The target is a DUF2190 family protein from an Altiarchaeales archaeon.

Target sequence: MVFIPRDPVVQNQFLVHDSSKGTTATAGAAVSLSASEKVETVSGSNTKPYGFLMQNVKAESSAHPTGFQLPGDLGSSDAFTGDPVGVAHLGLYDTTHYDTTQTYTAGDQLQVAADGKVTPSGSGNELHSDVVAVAQNTLDSNAVSAGRNLRIKLLI

Starting minibinder sequence: ARYLEVEADAQPLSDGGRLFLMQQAPNVEPAIARSRRGRRRARARVRLDLRDIPRDSLVQFNVADSSLDELGWVRVYSVRVRLV

Computed backbone of the complex, before any changes:
């Protein structure tokens, strides 16, 4: 999964993945503060998130290189369990961590769903606090099935 | 030049920490390099592929101790930035 910044200037915060809340997490998942400077994936759709994960979180293994990283090296873009992770809270991003049972239209208001995914706000009765992003592009069912990027503007 | 390379020469100061170097830019996934765990002075280097990054973009990098427990500090000896 990916969460790619699309603004020319992006300032993100480093926070620690809360290893007491799981060993993995997915790039693009909505997160909340679970303790001082620690984050966990949001478990409820009505909770306003603190931000969105910029990396996948994976278990470290002895196969991961140290010191120097080239593009494509094992773990070169991943965070490790219990280590610092980038947390996005402002700006324009491409995400693949969205509800794949839905289609998206540019301008759709989005809310948090299962596993910290974004999904279209359903009924038009949503409170302002439920909306976390706005879709910037349209994904029809073919584009969703192909895993095309959804461009979102964060509203948190 | 195809890559922006950043090298940090630093010492993580927490007992369970490690040196962390992360580089971020528009249109690309972050690049991350790490030392082995412990308080040993280390060098970490990342390369960021510039082919997809717009001209005049701001590229951000962070040098940190991977432990944020109260006093997770890093002593920085040098940072080198070059186009390769």

All structures here are modeled, and every effect on binding is a prediction, not a measurement.

The first design changes the binder's A to E at position 31 and L to F at position 71. A31, in strand 3, grazes target S76, while loop residue L71 has no steady contact. I'd call the pair a heavy loser for predicted binding. The model cannot place the binder reliably, and either substitution could be responsible. The starting sequence remains the parent, meaning the best design so far.

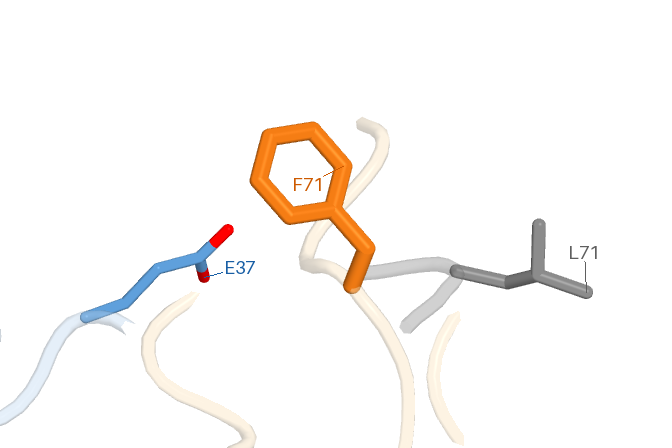
L to F at position 71 near target E37, with the old side chain gray, the new one orange and target residues blue. Only one of the repeated predictions is pictured each time, with dashes for its possible hydrogen bonds; the text counts only contacts that most of the models share.

The next design combines A to V at position 44, D to G at 69 and L to F at 71. A44, in strand 4, brushes target G67; neither loop residue holds a contact. This variant's predicted affinity rises above the parent's, and all three substitutions carry forward. F71 lies against target F14, L15, V16, E37 and P84, while V44 and G69 make only glancing contacts. An aromatic ring covering that largely nonpolar patch is a plausible reason, though it is not isolated. Suspicion for the earlier failure shifts to E31.

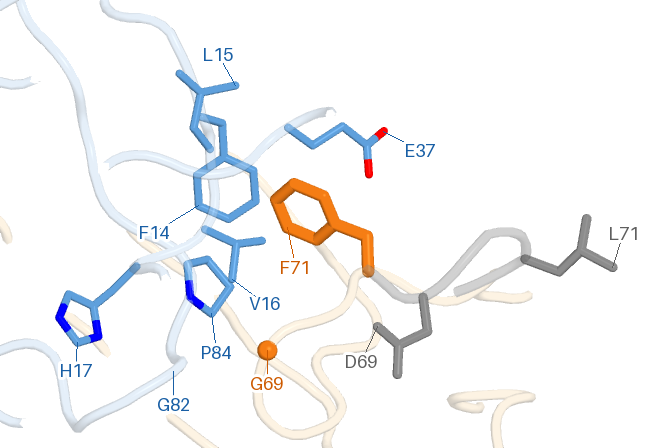
L to F at position 71 and D to G at 69, with the old binder laid onto the new pose, near target F14, L15, V16, E37 and P84.

On this new parent come F to H at position 20, A to E at 31 and F to Y at 61. F20, in strand 2, rests on target F14, D83 and P84; A31 skims target S76, and F61 has no stable contact. The prediction: drop it, as it binds far worse. No trustworthy complex emerges. Histidine may be too polar for F20's site, but E31 is again present.

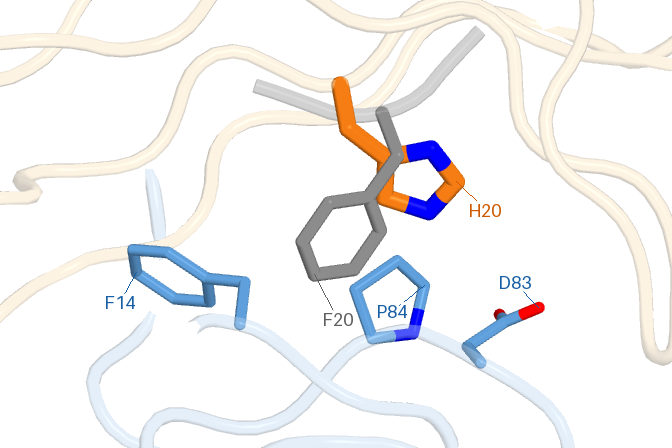
F to H at position 20, with target F14, D83 and P84.

Two loop substitutions follow, S to G at position 35 and S to A at 57. The serines lightly touch target T66 and P8, respectively. The modeled grip on the target is much looser than before, with no dependable placement. Such faint contacts do not explain this; the serines may help shape the binder's loops.

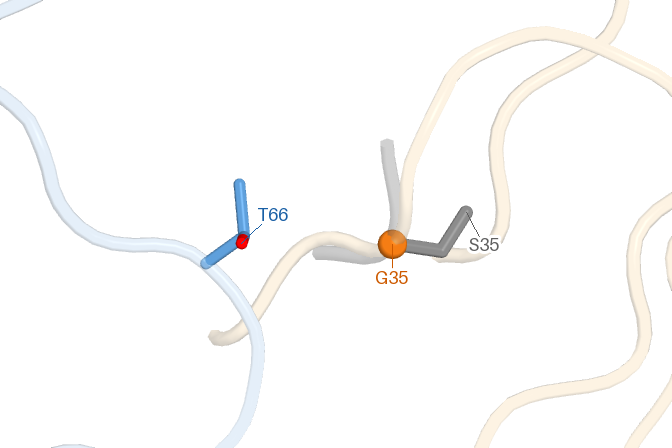
S to G at position 35, with target T66.

Another design pairs A to E at position 31 with L to V at 58. A31 grazes target S76, while loop residue L58 makes a backbone hydrogen bond with target P8 and leans on V9. The variant is predicted to bind much worse, and its position on the target is uncertain. Valine can offer the same backbone bond, so E31 is the likelier cause.

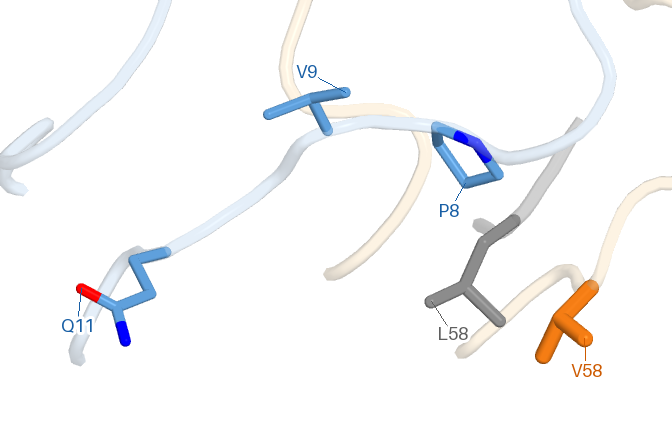
L to V at position 58, with target P8, V9 and Q11.

F to H at position 20 and A to E at 31 now appear by themselves, replacing the ring against target F14, D83 and P84 and the alanine by target S76. The computed interface binds far worse, again without a reliable arrangement. The substitution at 61 is therefore not needed for this failure.

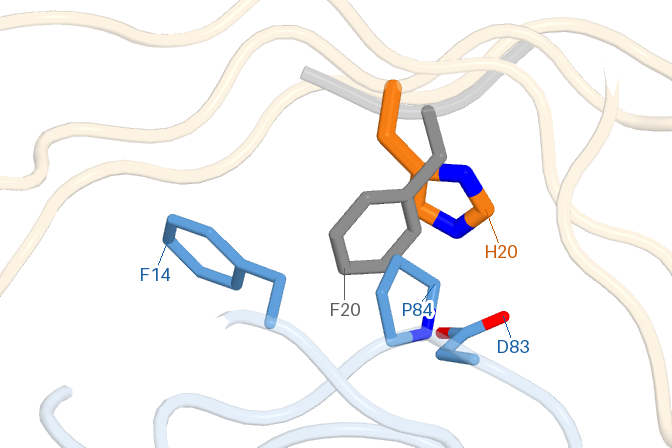
F to H at position 20, beside target F14, D83 and P84.

Next are N to E at position 27 and R to Q at 37, both in loops. N27 hydrogen-bonds to the target's P5 backbone and to R6, and R37 forms a salt bridge with target E60. I'd call this a loser for predicted binding. E27 keeps the backbone bond and gains a salt bridge with target R6, but Q37 loses contact. Binder R18 also leaves target E60, although binder R34 picks it up. Removing positive charge near that acid may cost more than the new bridge returns.

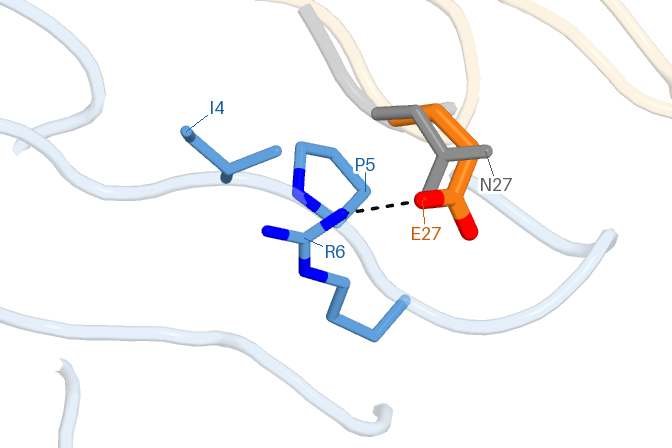
N to E at position 27, with target I4, P5 and R6.

The following design takes R to V at position 45 and Q to L at 60. R45, in strand 4, pairs its backbone with target G67 and Q69 and lies along F68. Q60, in strand 5, meets target Q11 and hydrogen-bonds to the N12 backbone. Predicted affinity sinks far below the parent's. V45 and L60 retain only slight contact, with target Q69 and N12 respectively. Lost hydrogen bonding at both sites is the likely cost, since leucine has no polar side-chain group and the pairing at 45 disappears.

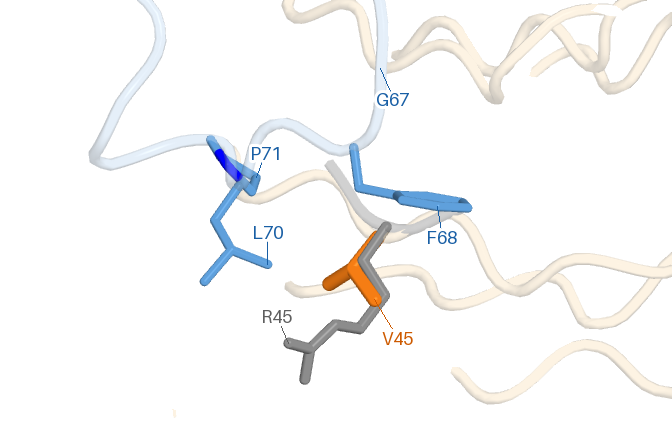
R to V at position 45, with target G67, F68, L70 and P71.

V to P at position 28, A to E at 31 and R to F at 47 come together. V28 brushes target I4 and P5, A31 brushes target S76, and R47 lies on target F68 while pairing with the Q69 backbone. The modeled verdict: drop, with much weaker binding. The binder finds no convincing placement, and with E31 present, little can be concluded about the other two.

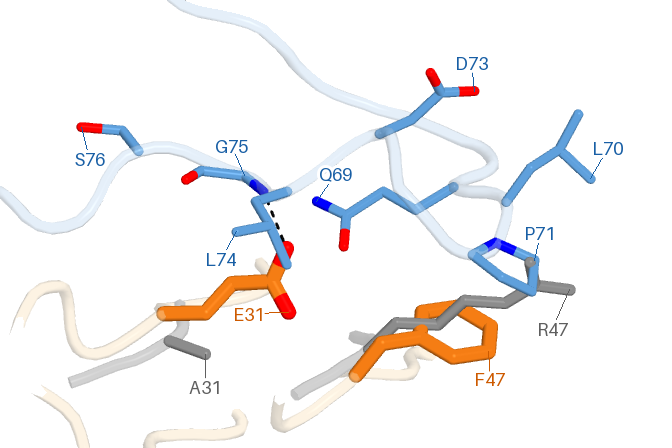
R to F at position 47 and A to E at 31, with target Q69, L70, P71 and S76.

Next, L to V at position 58 joins D to N at 65. L58 contacts target P8 and V9, while D65, in strand 5, has no lasting contact. The predicted grip is tighter than before, and this design becomes the parent. V58 keeps leucine's contacts and N65 still makes none. Elsewhere, binder Q24 reaches target M54, binder I32 reaches target F14, and binder R37 bridges to target D83. Removing a negative charge may suit this acidic target, but the substituted residues' own contacts do not explain the gain.

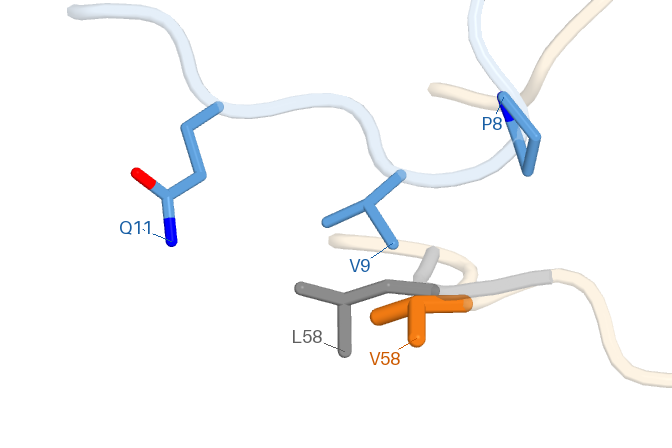
L to V at position 58, beside target P8, V9 and Q11.

This parent receives F to H at position 20 and A to E at 31. F20 still rests on target F14, D83 and P84, and A31 still skims target S76. The variant is expected to bind far worse, and no reliable complex forms. E31 has failed in every combination, perhaps because a larger, charged side chain fits poorly by the target's S76 loop.

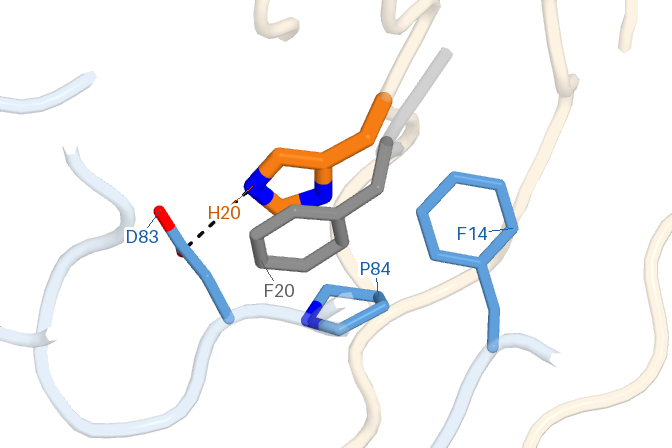
F to H at position 20, near target F14, D83 and P84.

The next design has Y to F at position 3, Q to R at 24 and I to A at 32. Y3 touches target P71, and Q24 hydrogen-bonds to target N12 and contacts M54. I32, in strand 3, meets target F14 and pairs with the S76 backbone. The modeled interface binds worse. F3 keeps its contact, and R24 keeps the hydrogen bond while trading target M54 for V10. A32 loses both F14 and the backbone pairing, making it the main suspect.

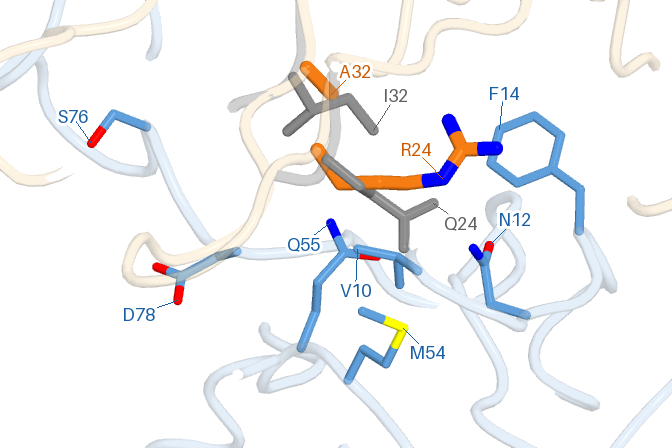
I to A at position 32 and Q to R at 24, with target V10, N12, F14, M54 and S76.

F to L at position 20 is then paired with R to W at 34. F20 covers target F14, D83 and P84. R34, in strand 3, hydrogen-bonds to the backbone of target G67 and D78 and lies against F80. I'd call the pair neutral for predicted binding, so the parent stays. L20 keeps target F14 and D83. W34 loses target D78 but retains G67 and F80, touches S76 and hydrogen-bonds to D83. Both sites seem to accept other bulky side chains, unless opposing effects cancel.

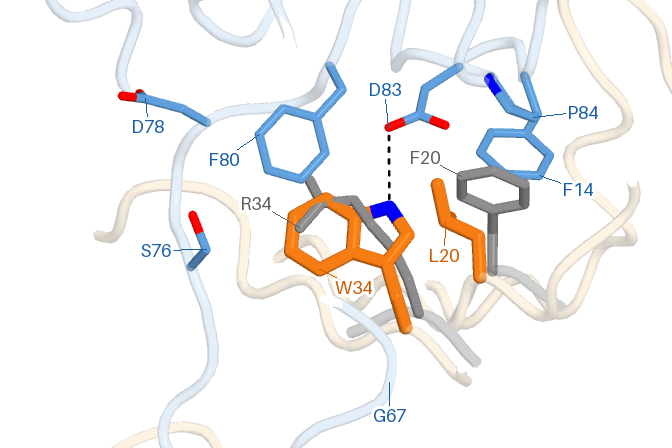
R to W at position 34 and F to L at 20, with target F14, G67, S76, F80, D83 and P84.

Another design makes E to V at position 5, N to K at 27 and F to N at 71. E5 grazes target F68, N27 bonds to target P5 and R6, and F71 covers the patch around target F14, L15 and V16. Its affinity probably falls far below the parent's, as the model cannot settle on a placement. Asparagine would leave that nonpolar patch poorly covered, and lysine could repel target R6; either might suffice.

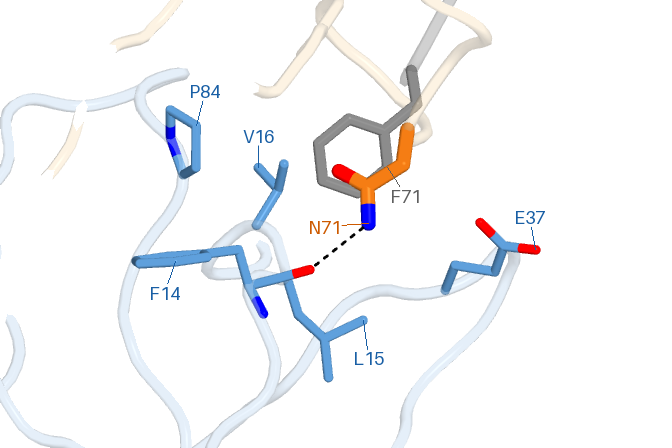
F to N at position 71, with target F14, L15, V16, E37 and P84.

Next come P to S at position 26, R to N at 37 and R to L at 45. Loop residue P26 sits against target D7, P8 and V10, R37 bridges to target D83, and R45 contacts target G67, F68 and Q69. The prediction: drop, as it binds worse. S26 hydrogen-bonds to the target's D7 backbone and keeps P8 but loses V10, and N37 loses contact. L45 preserves the backbone pairing and the F68 contact, so those do not require arginine. The lost salt bridge and proline surface are plausible costs.

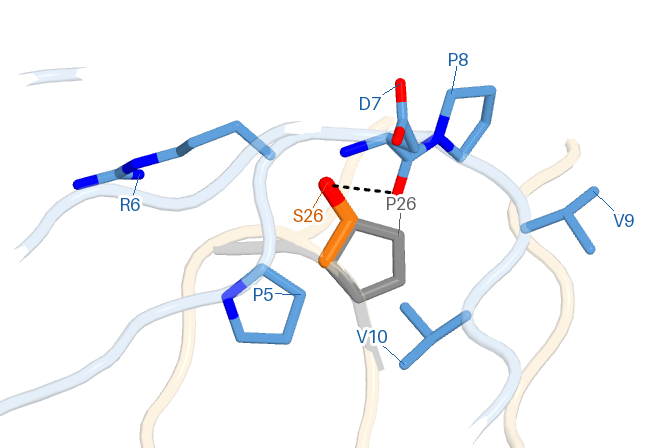
P to S at position 26, with target D7, P8 and V10.

F to N at position 20, M to A at 22 and A to V at 64 follow. All three original residues touch target F14, and F20 also meets target D83 and P84. The computed grip is much looser than before. A22 still reaches target F14, but N20 and V64 contact only P84, and binder I32 also loses F14. Thinning the nonpolar cover over that ring probably explains the loss.

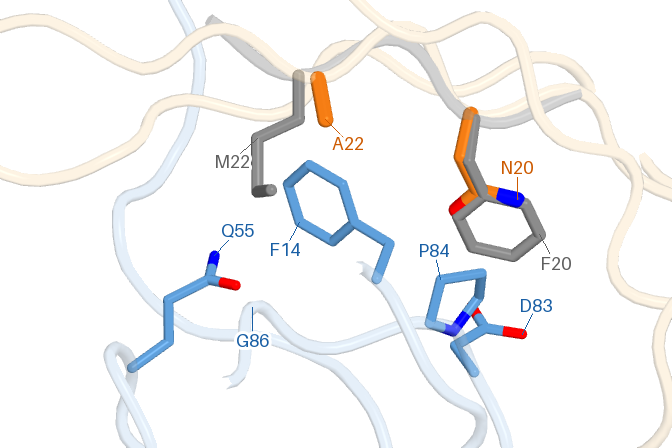
F to N at position 20 and M to A at 22, with target F14, D83 and P84.

In strand 3, I to Q at position 32 accompanies R to E at 34. I32 contacts target F14 and S76, and R34 contacts target G67, D78 and F80. The variant is predicted to bind far worse. Q32 keeps the backbone bond but loses target F14, E34 makes only fleeting contacts, and binder R45 loses its backbone pairing. Since tryptophan was tolerated at 34, any harm there more likely reflects lost bulk or an acid near target D78 and D83 than a need for positive charge.

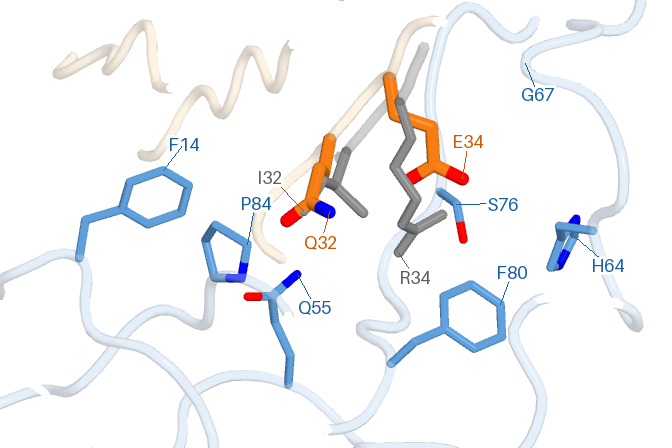
I to Q at position 32 and R to E at 34, with target F14, G67, S76 and F80.

The next design combines R to D at position 18, P to L at 26 and I to V at 32. R18, in strand 2, forms salt bridges with target E60 and D83. P26 rests on target D7, P8 and V10, and I32 meets target F14 and S76. The predicted interface binds far worse, with no credible placement. Charge reversal facing the target's acids is a likely cause, though the other substitutions may contribute.

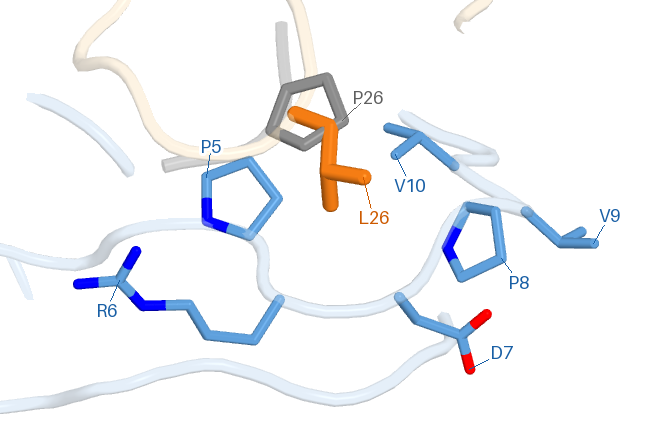
P to L at position 26, beside target D7, P8 and V10.

The best design overall carries A to V at position 44, L to V at 58, D to N at 65, D to G at 69 and L to F at 71. It is predicted to bind far better than the start, with a confidently modeled interface.

Final sequence: ARYLEVEADAQPLSDGGRLFLMQQAPNVEPAIARSRRGRRRARVRVRLDLRDIPRDSVVQFNVANSSLGEFGWVRVYSVRVRLV

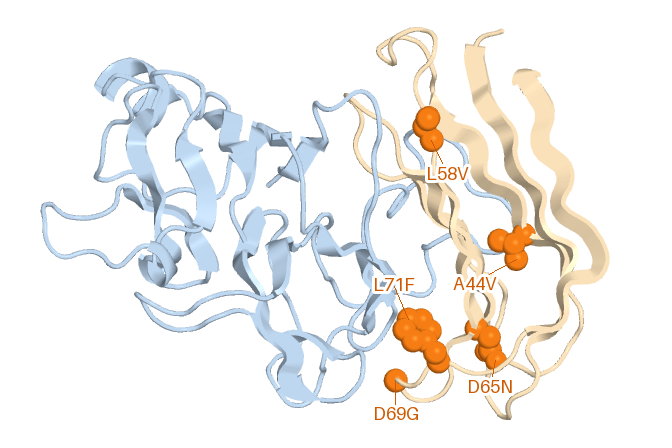
The whole final complex, with the target pale blue, the binder pale orange and side chains that differ from the start as orange spheres.

The predictions favor nonpolar cover over target F14 and its neighbors L15, V16 and P84, supplied by binder F71, M22, I32 and F or L at position 20. They favor arginines at binder positions 18 and 37 facing target E60 and D83, and a large R or W at 34 against target F80. Backbone hydrogen bonds appear worth preserving from binder 34, 45 and 47 to target G67 and Q69, from 32 to target S76, and from 27 and 58 to target P5 and P8. Binder P26 suits the target's D7 to V10 loop, and binder Q24 and Q60 provide polar partners for target N12.

The predictions disfavor glutamate at binder position 31 most consistently. They also argue against acids at 18 and 34, polar or smaller replacements around target F14, and changing the loop serines at 35 and 57 together. Every substitution was tested in company, so these preferences for individual positions remain inferences.